Interviewer: Which surface of the target, aegerolysin Aa-Pri1 from Sparassis, does this antibody Fv cover? Residues are numbered sequentially along each chain.
Target: MGYSQWVSITLQNSSGQDIQTANVNLPWGKFYADDNKGRDIPASSVVDQDVPAGDSFTVYSCGREDSPTGTEGSFDVVDASSGAVIRTISWHCPYVGDNTFKLLDSNDAWAVDTSGFSQHGALGQITVAFSQF
Starting design: VH: EVQLQESGPSLVKPSQTLSLTCSVTGDSVTDDVYSWIRKFPGNKLEYMGYIDDEGRTYYHPSLKSRISITRDTSKNQHYLQLSSVTTEDTATYYCANNGFQYWGEGTLVTVSA VL: DIVLTQSPATLSVTPGDSVSLSCRASQSVHKFFHWYQQKSHESPRLLIKYISELDSGIPSRFSGSGSGTDFTLSINSVETEDFGMYFCQQFLTLPITFGGGTKLEIK

Here is the predicted structure of the unmutated complex.
């Protein structure tokens, strides 16, 4: 049931600066290990993760097996040196209704591109690419 | 856009296996989760279980020993089998998609000697 | 299993009356709560999603409210097409469960 609602979010750092995950929230669903939805990982494996210049990091989330609530969550991507928020990534892959995937844009020093979003079914594999102006 | 239709026998004898088909149009059975629900005389609804987009199943604990939900992806159908039926299994049987936005028309199954 | 208790079992009203239907959950279901309408000889129809969000095409005389364990479906000025059964549903945990229903009938 809940494994059918999933998202994979790859943070691709195409900048010269290190970025970091912060402020992770997951009201519904779980984080999981790569390609194994049965292997739960804690939010602490997602928060405060460095993505050095030129590197990537992937966050995986799905619904829980015993709960048809889907996955709903958010986290910040910050400039690792200053702590300034680049974007807040927010997603919802509900049991009922359409998917949402949002970037809350509060930092004009960064260009951020998103690809792979699916409105129906699973959110799918999404790439969020970060570069500086 | 999704349409669901149940089919199968309307009369089943006690101790036999009830077998129903849900035919899906407007979507693939590999693209969604499909559930079986039944409505007893007296208007009580019971969730029976599901089959998901990868063929994983869930069964209501009270039915787990007697129920099987399967699919045939080439026919775009999923199936309910309920073994060892009694008169207590008399109900209208529905199939529905994930989120229960689309329901089949329902099929009344009477279990009678 | 989460038990949903609907009350009253039957409401007898005249078209034009306003009514409220109650559903109580045995434990909190958060926002994972729907209402369904089922008219005679029809399949259930999703009416209200996530406590208060009307499904597409549902008339605005229907509304939903509540939180946690206590939920209310309200119909402002009942019309003749509104008579039938109303079911609440929780989908926080498996198995998904439904209330016993409230029959809305003409007085």
């Amino acid at each position: 049931m809940g494994y059918s609602q999933w998202v994979s979010i790859t943070l691709q750092n195409s900048s010269g600066q290190d970025i970091q995950t912060a402020n992770v929230n997951l009201p519904w669903g779980k984080f999981y290990a790569d390609d194994n939805k049965g292997r739960d990982i804690p939010a602490s494996s997602v928060v405060d993760q460095d993505v050095p210049a030129g590197d990537s990091f992937t966050v995986y989330s799905c619904g829980r097996e015993d709960s048809p609530t889907g996955t709903e969550g958010s986290f910040d991507v910050v400039d690792a040196s200053s702590g300034a928020v680049i974007r807040t990534i927010s997603w919802h892959c509900p049991y009922v209704g359409d998917n949402t995937f949002k970037l809350l844009d509060s930092n004009d020093a960064w260009a951020v591109d998103t690809s792979g979003f699916s409105q129906h079914g699973a959110l799918g594999q999404i790439t969020v690419a970060f570069s500086q102006f | 856009e999704v349409q669901l239709q149940e089919s199968g026998p309307s009369l089943v004898k006690p101790s036999q296996t009830l077998s129903l088909t849900c035919s899906v149009t407007g979507d693939s059975v590999t693209d969604d989760v499909y559930s079986w629900i039944r409505k007893f005389p007296g208007n009580k609804l019971e969730y029976m279980g599901y089959i998901d987009d990868e063929g994983r199943t869930y069964y209501h604990p009270s039915l787990k020993s007697r129920i099987s939900i399967t699919r045939d992806t080439s026919k775009n159908q999923h199936y309910l089998q309920l073994s060892s039926v009694t008169t207590e299994d008399t109900a209208t049987y529905y199939c529905a998609n994930n989120g229960f936005q689309y329901w089949g028309e329902g099929t009344l199954v009477t279990v009678s000697a | 299993d989460i038990v949903l208790t609907q009350s009253p079992a039957t409401l007898s009203v005249t078209p034009g009356d306003s009514v409220s239907l109650s559903c109580r959950a045995s434990q909190s279901v958060h926002k994972f709560f729907h209402w369904y309408q089922q008219k005679s000889h029809e399949s259930p129809r999703l009416l209200i999603k996530y406590i208060s969000e009307l499904d597409s095409g549902i008339p605005s005389r229907f509304s939903g409210s509540g939180s946690g364990t206590d939920f209310t479906l309200s119909i402002n000025s009942v019309e003749t097409e509104d008579f039938g059964m109303y079911f609440c549903q929780q989908f926080l945990t498996l198995p998904i469960t439904f209330g016993g229903g409230t029959k809305l009938e003409i007085k």

Designer: Mostly loops. The heavy chain leans on the target's start, around Met1, Tyr3 and Ser4, and shares Tyr95 and Val96 with the light chain. The light chain also covers Trp28, the stretch from Asp66 to Thr69, and Glu72. So the surface mixes exposed aromatic and nonpolar groups with acidic spots. All of this is computed, not measured: the structures are models, and a calculation decides whether each change is said to strengthen, weaken or keep binding.

Interviewer: The first step joins three changes: heavy-chain Asn98Phe with light-chain Phe91Ala/Thr93Leu. All sit in the third loops, CDR-H3 and CDR-L3. What happens?

Designer: The trio comes out ahead of the start in the prediction and becomes the best design so far. Heavy-chain Asn98 hydrogen-bonds to the backbone of target Tyr95 and packs against that residue; Phe98 gives up the bond but reaches both Pro68 and Tyr95. Light-chain Ala91 keeps only slight contact where Phe91 had covered Pro68 and Tyr95, and position 93 stays at the margin. An aromatic ring probably suits this nonpolar patch, but the three changes can't be credited separately.

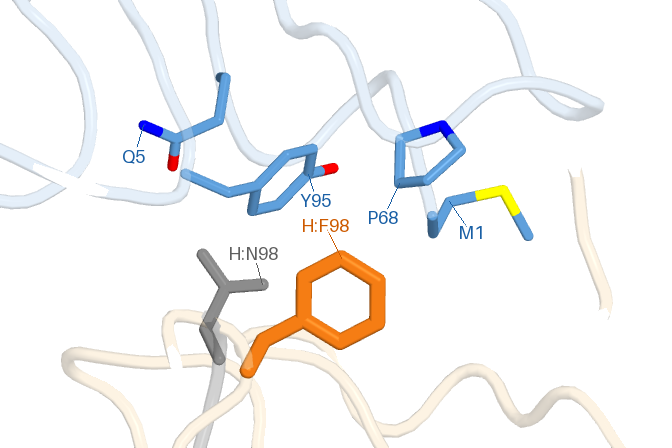
Heavy-chain Asn98Phe, with the old side chain in gray, the new one in orange and target residues Met1, Gln5, Pro68 and Tyr95 in blue. Here and below, any dashes link polar atoms that lie close in one sampled model; the description keeps to bonds found in a majority of the models.

Interviewer: Next is heavy-chain Val33Phe alone, in CDR-H1. Does a bigger side chain help there?

Designer: Not by itself: it ranks lower than the best design so far, which stays in place. Val33 only grazes target Ser4 and Tyr95, while Phe33 packs against Ser4, Gly121 and Ala122. Elsewhere, heavy-chain Phe98 trades Pro68 for Gln5, and light-chain Lys49 and Tyr50 lose their packing on Val96. The contacts read as a trade, and they don't settle why the balance is negative.

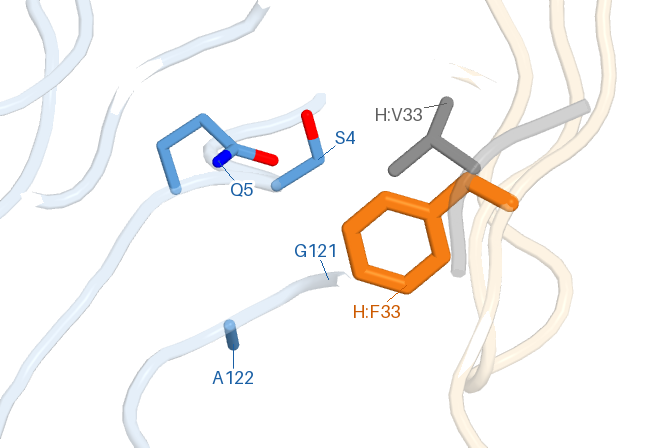
Heavy-chain Val33Phe, with the old binder laid onto the new pose and target residues Ser4, Gln5, Gly121 and Ala122.

Interviewer: The following step combines heavy-chain Phe98Trp with light-chain Lys31Glu/Tyr50Phe, the latter two in CDR-L1 and CDR-L2. How does it fare?

Designer: It is far inferior by the score, so nothing is carried forward. Light-chain Lys31 forms a salt bridge with target Glu72; Glu31 puts a negative charge near that negative residue instead, though it does contact Trp28. Phe50 loses Tyr50's hydrogen bond to the backbone of Val96 and moves to His92 and Pro94. Trp98 gains hydrogen bonds to the backbone of Pro94 and Tyr95, yet the whole pose shifts. The charge clash is a likely contributor, though the changes come together.

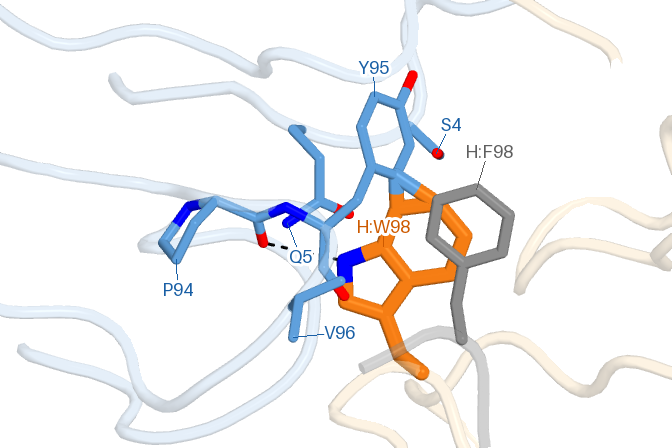
Heavy-chain Phe98Trp, with the old binder laid onto the new pose and target residues Ser4, Gln5, Pro94, Tyr95 and Val96.

Interviewer: Then light-chain Phe32Ile, a single change in CDR-L1. Is another nonpolar side chain enough?

Designer: The prediction puts it far behind, and Phe32 stays. Both side chains pack on target Trp28 and Thr69, so the list of neighbors hardly changes. What disappears is the aromatic ring, and the likeliest inference is that Trp28 favors an aromatic partner over a merely greasy one.

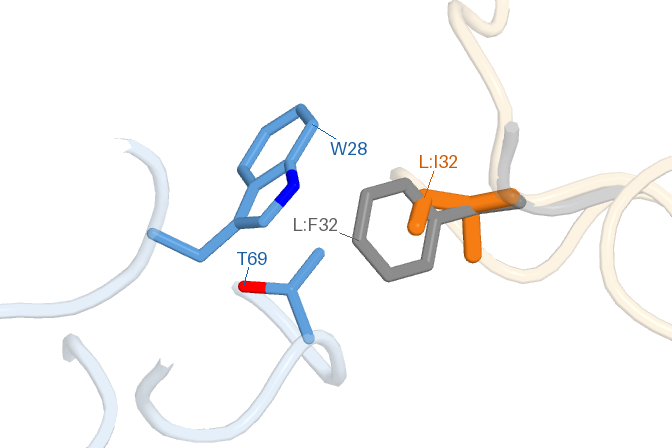
Light-chain Phe32Ile beside target residues Trp28 and Thr69.

Interviewer: Light-chain Lys49Ile swaps a charged framework residue for a nonpolar one. What does that do?

Designer: Almost nothing: it ranks level with the best design so far, which is kept unchanged. Lys49 and Ile49 both pack on target Val96. Presumably the lysine's charge matters little against a nonpolar neighbor.

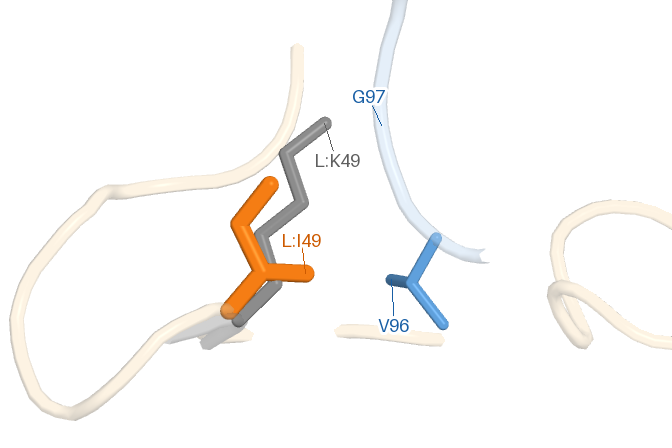
Light-chain Lys49Ile beside target residues Val96 and Gly97.

Interviewer: Heavy-chain Val33Phe returns, now with heavy-chain Gln101Arg in CDR-H3 and light-chain Leu94Phe in CDR-L3. Does the company matter?

Designer: It seems to, since this combination is superior by the score and becomes the best design so far. Phe33 again packs on target Ser4, Gly121 and Ala122. Arg101 forms a salt bridge with Asp98, where Gln101 made only marginal contact. Phe94 spreads over Asp66, Ser67, Pro68 and Tyr95, while Leu94 packs on Pro68 alone. Heavy-chain Tyr50 also gains a hydrogen bond to Ser4. The light chain still loses its Val96 packing, as when Val33Phe stands alone, so the added charge pair and larger ring may compensate; which matters more is open.

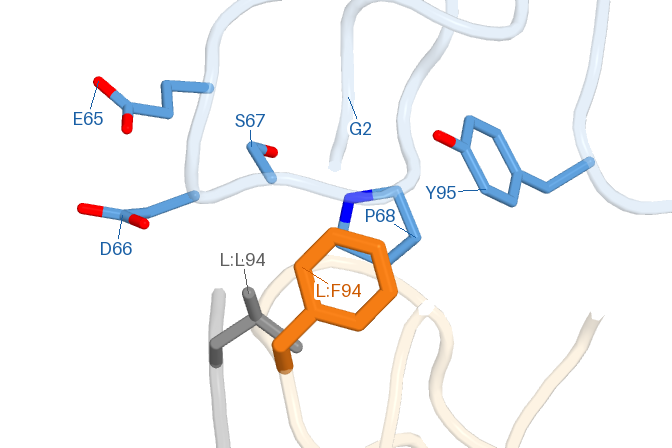
Light-chain Leu94Phe beside target residues Gly2, Glu65, Asp66, Ser67, Pro68 and Tyr95.

Interviewer: Now three heavy-chain changes, one in each loop: Asp32Gln/Tyr50Gln/Gly99Met. Outcome?

Designer: The set ranks lower and is dropped. Asp32 packs on target His120 and hydrogen-bonds to the backbone of Gly121; Gln32 only packs on Gly121. Tyr50 loses its hydrogen bonds to Ser4 and the backbone of Met1, with Gln50 bonding to Tyr95 instead. Met99 packs on Tyr95 but gives up a backbone-to-backbone bond with Gly97. The lost polar contacts probably cost more than the new ones return, with no single change to blame.

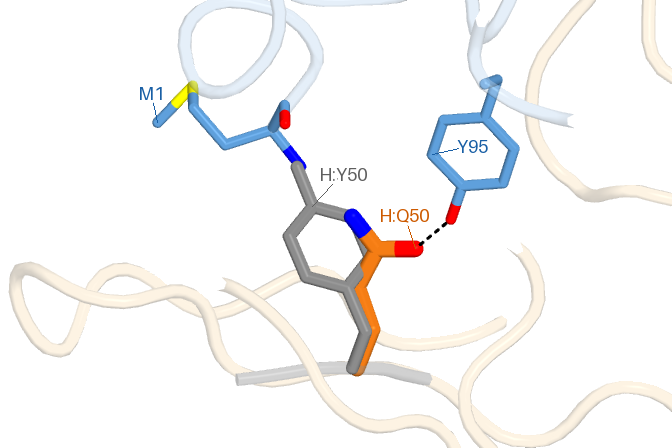
Heavy-chain Tyr50Gln, with the old binder laid onto the new pose and target residues Met1 and Tyr95.

Interviewer: The next step takes heavy-chain Phe33Val/Phe98Asn, back to the starting residues, plus light-chain His30Asp in CDR-L1. Where does it land?

Designer: Behind in the prediction, so both phenylalanines remain. Val33 merely skims the target where Phe33 packs on Ser4, Gly121 and Ala122. Asn98 hydrogen-bonds to Gln5 and still packs on Tyr95, and light-chain Asp30 still packs on Trp28. Losing two aromatic rings plausibly weakens the nonpolar contact, but the step can't separate them from His30Asp.

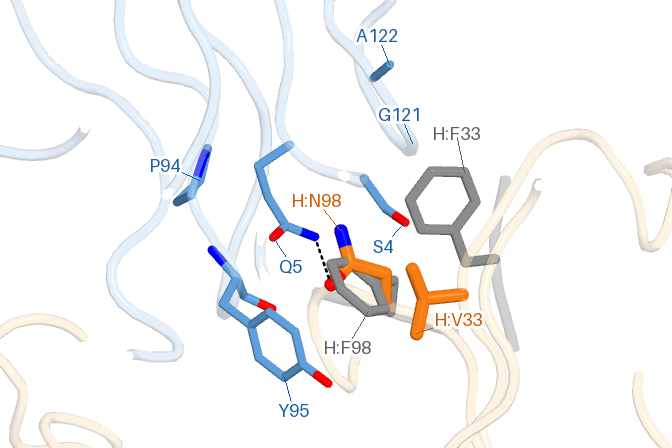
Heavy-chain Phe33Val/Phe98Asn beside target residues Ser4, Gln5, Pro94, Tyr95, Gly121 and Ala122.

Interviewer: What about heavy-chain Gly99Pro with light-chain Lys31Ser/Leu92Ser?

Designer: That is far inferior by the score, and the best design so far stands. The modelled complex becomes too uncertain to read new contacts from. At stake are Gly99's backbone bond with target Gly97, Lys31's salt bridge with Glu72, and Leu92's packing on Trp28 along with its backbone hydrogen bond to Ser67. Serine has no charge to offer Glu72, a probable part of the loss.

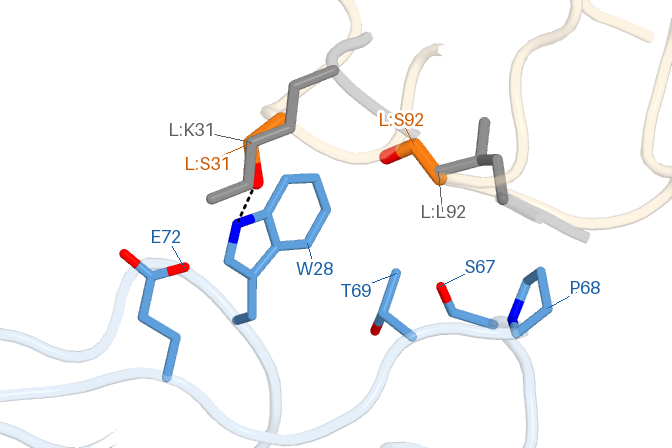
Light-chain Leu92Ser/Lys31Ser beside target residues Trp28, Ser67, Pro68, Thr69 and Glu72.

Interviewer: Then heavy-chain Asp52His in CDR-H2, with light-chain His34Leu/Tyr50Leu?

Designer: It ranks far lower, and none of it is kept. Again the model can't place the complex reliably. Before the changes, Asp52 hydrogen-bonds to target Ser4, His34 packs on Val96, and Tyr50 packs on His92 while hydrogen-bonding to the backbone of Val96. A leucine side chain can't form that last bond, which may be one cause among three.

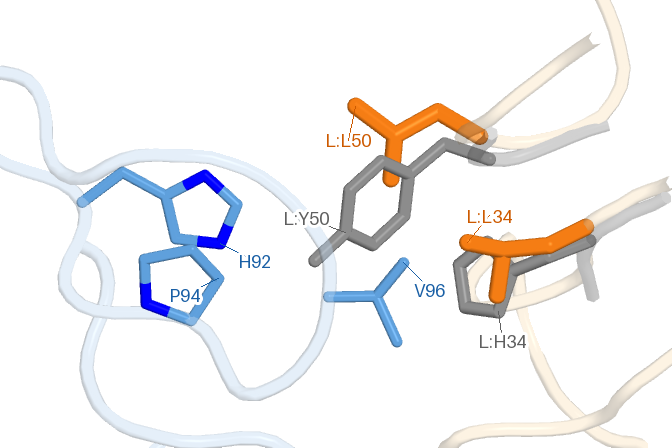
Light-chain Tyr50Leu/His34Leu, with the variant laid onto the earlier design's pose and target residues His92, Pro94 and Val96.

Interviewer: Heavy-chain Asp32Ser/Asp52Asn/Phe100His touches all three heavy-chain loops. Better or worse?

Designer: Worse: it comes out behind, and the best design so far is unchanged. Asn52 keeps both the hydrogen bond and the packing on target Ser4. Ser32, however, has no lasting contact where Asp32 meets His120 and Gly121, and His100 leaves only a trace of Phe100's packing on Val96. Those two losses look the more likely causes.

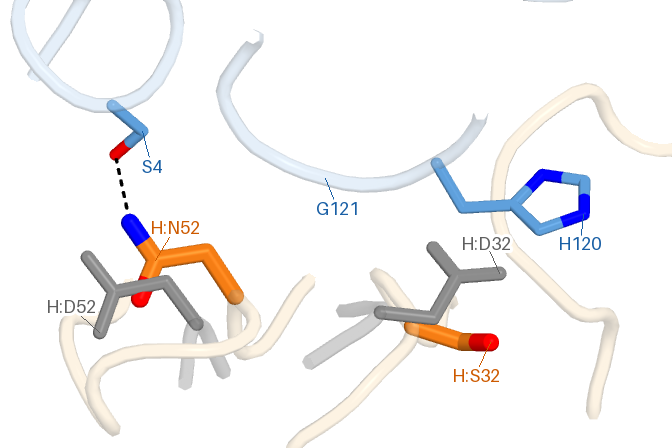
Heavy-chain Asp52Asn/Asp32Ser beside target residues Ser4, His120 and Gly121.

Interviewer: Heavy-chain Asp32Leu tests that position alone. What does it show?

Designer: Leucine is inferior by the score, so Asp32 stays. Leu32 still packs on target His120 but loses the hydrogen bond to the backbone of Gly121, which its side chain can't make. That polar contact is probably worth something here.

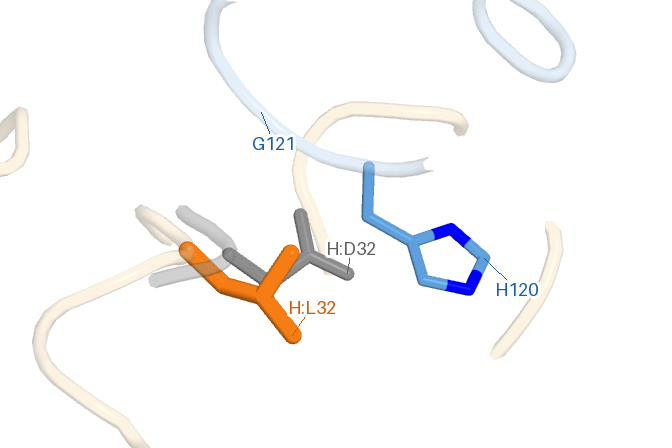
Heavy-chain Asp32Leu beside target residues His120 and Gly121.

Interviewer: Heavy-chain Gly55Ala adds a single methyl group in CDR-H2. Does it register?

Designer: Yes, it ranks higher and becomes the best design so far. Neither Gly55 nor Ala55 has a lasting contact with the target. Light-chain Ile96 gains packing on target Tyr95 while heavy-chain Tyr50 loses it. That even exchange doesn't explain the gain.

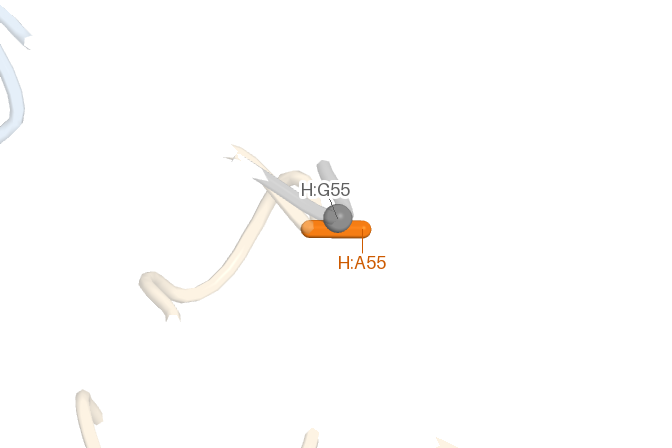
Heavy-chain Gly55Ala, with no target residue close enough to be drawn.

Interviewer: Light-chain Lys31Arg keeps the positive charge. Is it a safe swap?

Designer: Far from it: the prediction places it well behind, and Lys31 is retained. Both residues form the salt bridge with target Glu72, so the contacts leave the drop unexplained. Charge alone evidently isn't sufficient.

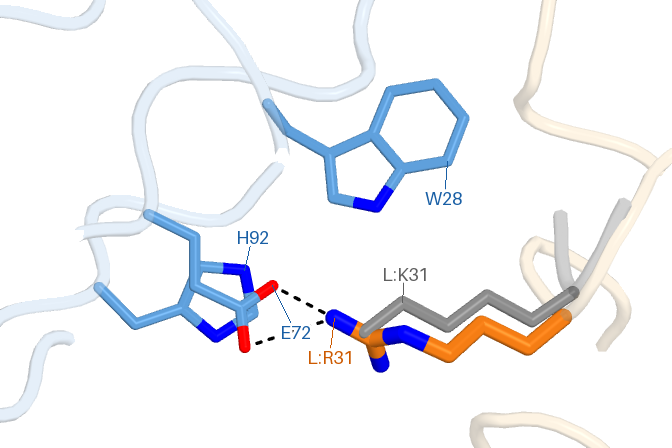
Light-chain Lys31Arg beside target residues Trp28, Glu72 and His92.

Interviewer: Next, three light-chain changes: Phe32Leu/Tyr50Phe/Phe94Ala?

Designer: Together they are far inferior by the score, and all three are set aside. The complex can't be modelled with confidence. The residues replaced are Phe32 on target Trp28 and Thr69, Tyr50 with its hydrogen bond to the backbone of Val96, and Phe94 across Asp66, Ser67 and Pro68. Removing two aromatic rings and a hydroxyl group plausibly strips much of the light chain's grip.

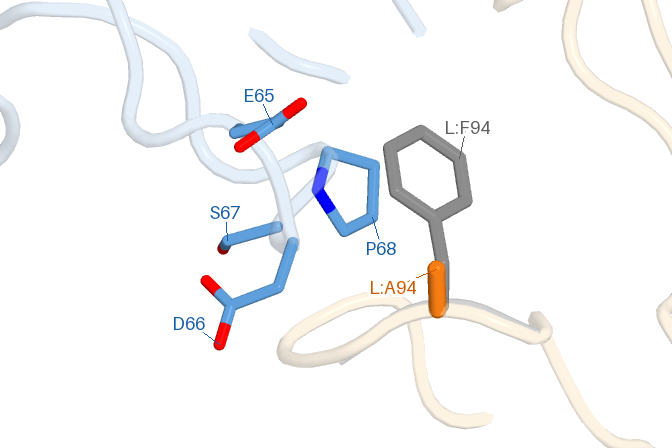
Light-chain Phe94Ala, with the variant laid onto the earlier design's pose and target residues Glu65, Asp66, Ser67 and Pro68.

Interviewer: And light-chain Asp55Glu, in CDR-L2?

Designer: It ranks lower, so Asp55 stays. The charge is the same, and neither residue has a steady contact with the target. Heavy-chain Tyr50 gains contact with target Tyr95 as light-chain Ile96 loses it, which doesn't account for the result.

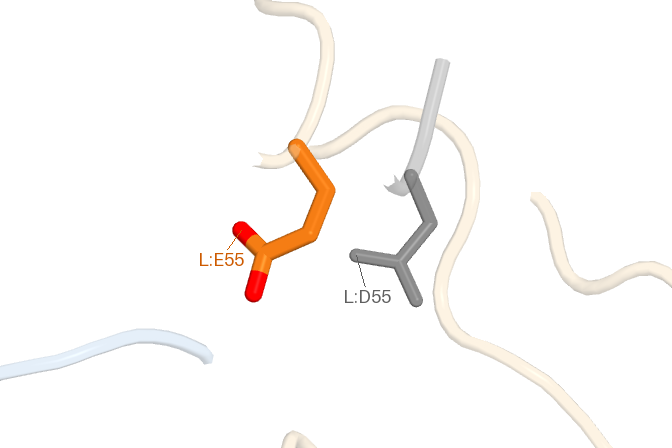
Light-chain Asp55Glu, with no target residue close enough to be drawn.

Interviewer: Which design finishes on top?

Designer: The one reached with Gly55Ala. It carries heavy-chain Val33Phe/Gly55Ala/Asn98Phe/Gln101Arg and light-chain Phe91Ala/Thr93Leu/Leu94Phe, and it ranks far higher than the start.
Final design: VH: EVQLQESGPSLVKPSQTLSLTCSVTGDSVTDDFYSWIRKFPGNKLEYMGYIDDEARTYYHPSLKSRISITRDTSKNQHYLQLSSVTTEDTATYYCANFGFRYWGEGTLVTVSA VL: DIVLTQSPATLSVTPGDSVSLSCRASQSVHKFFHWYQQKSHESPRLLIKYISELDSGIPSRFSGSGSGTDFTLSINSVETEDFGMYFCQQALLFPITFGGGTKLEIK

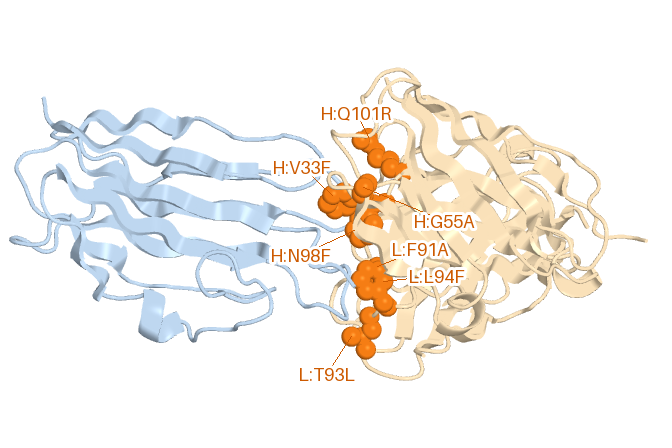
The whole final complex, with the target in pale blue, the binder in pale orange and the side chains that differ from the start as orange spheres.

Interviewer: So what does this target want from a binder?

Designer: The predictions favor aromatic side chains over its nonpolar patches. The clearest case is light-chain Phe32 against target Trp28, where isoleucine alone does large damage. Heavy-chain Phe98 near Pro68 and Tyr95, and light-chain Phe94 over Asp66 to Pro68, fit the same pattern, though only from combined changes. Heavy-chain Phe33 depends on its surroundings: it falls behind alone and does well beside Arg101 and Phe94.

Polar positions are more exacting. Light-chain Lys31 is best left as lysine facing Glu72, since even arginine is predicted to be much worse. Heavy-chain Asp32 is favored near His120 and Gly121, where glutamine, serine and leucine all appear in lower-ranked designs. Tyrosine at light-chain position 50, bonded to the backbone of Val96, also looks worth keeping, though it is never tested alone. Light-chain position 49 is tolerant.

What to avoid, then, is negative charge facing Glu72, loss of the ring at Trp28, and several changes at once among the contacting loops without a way to separate them. Positions away from the interface deserve care too: heavy-chain Gly55Ala helps and light-chain Asp55Glu hurts in the prediction, for reasons the contacts don't reveal.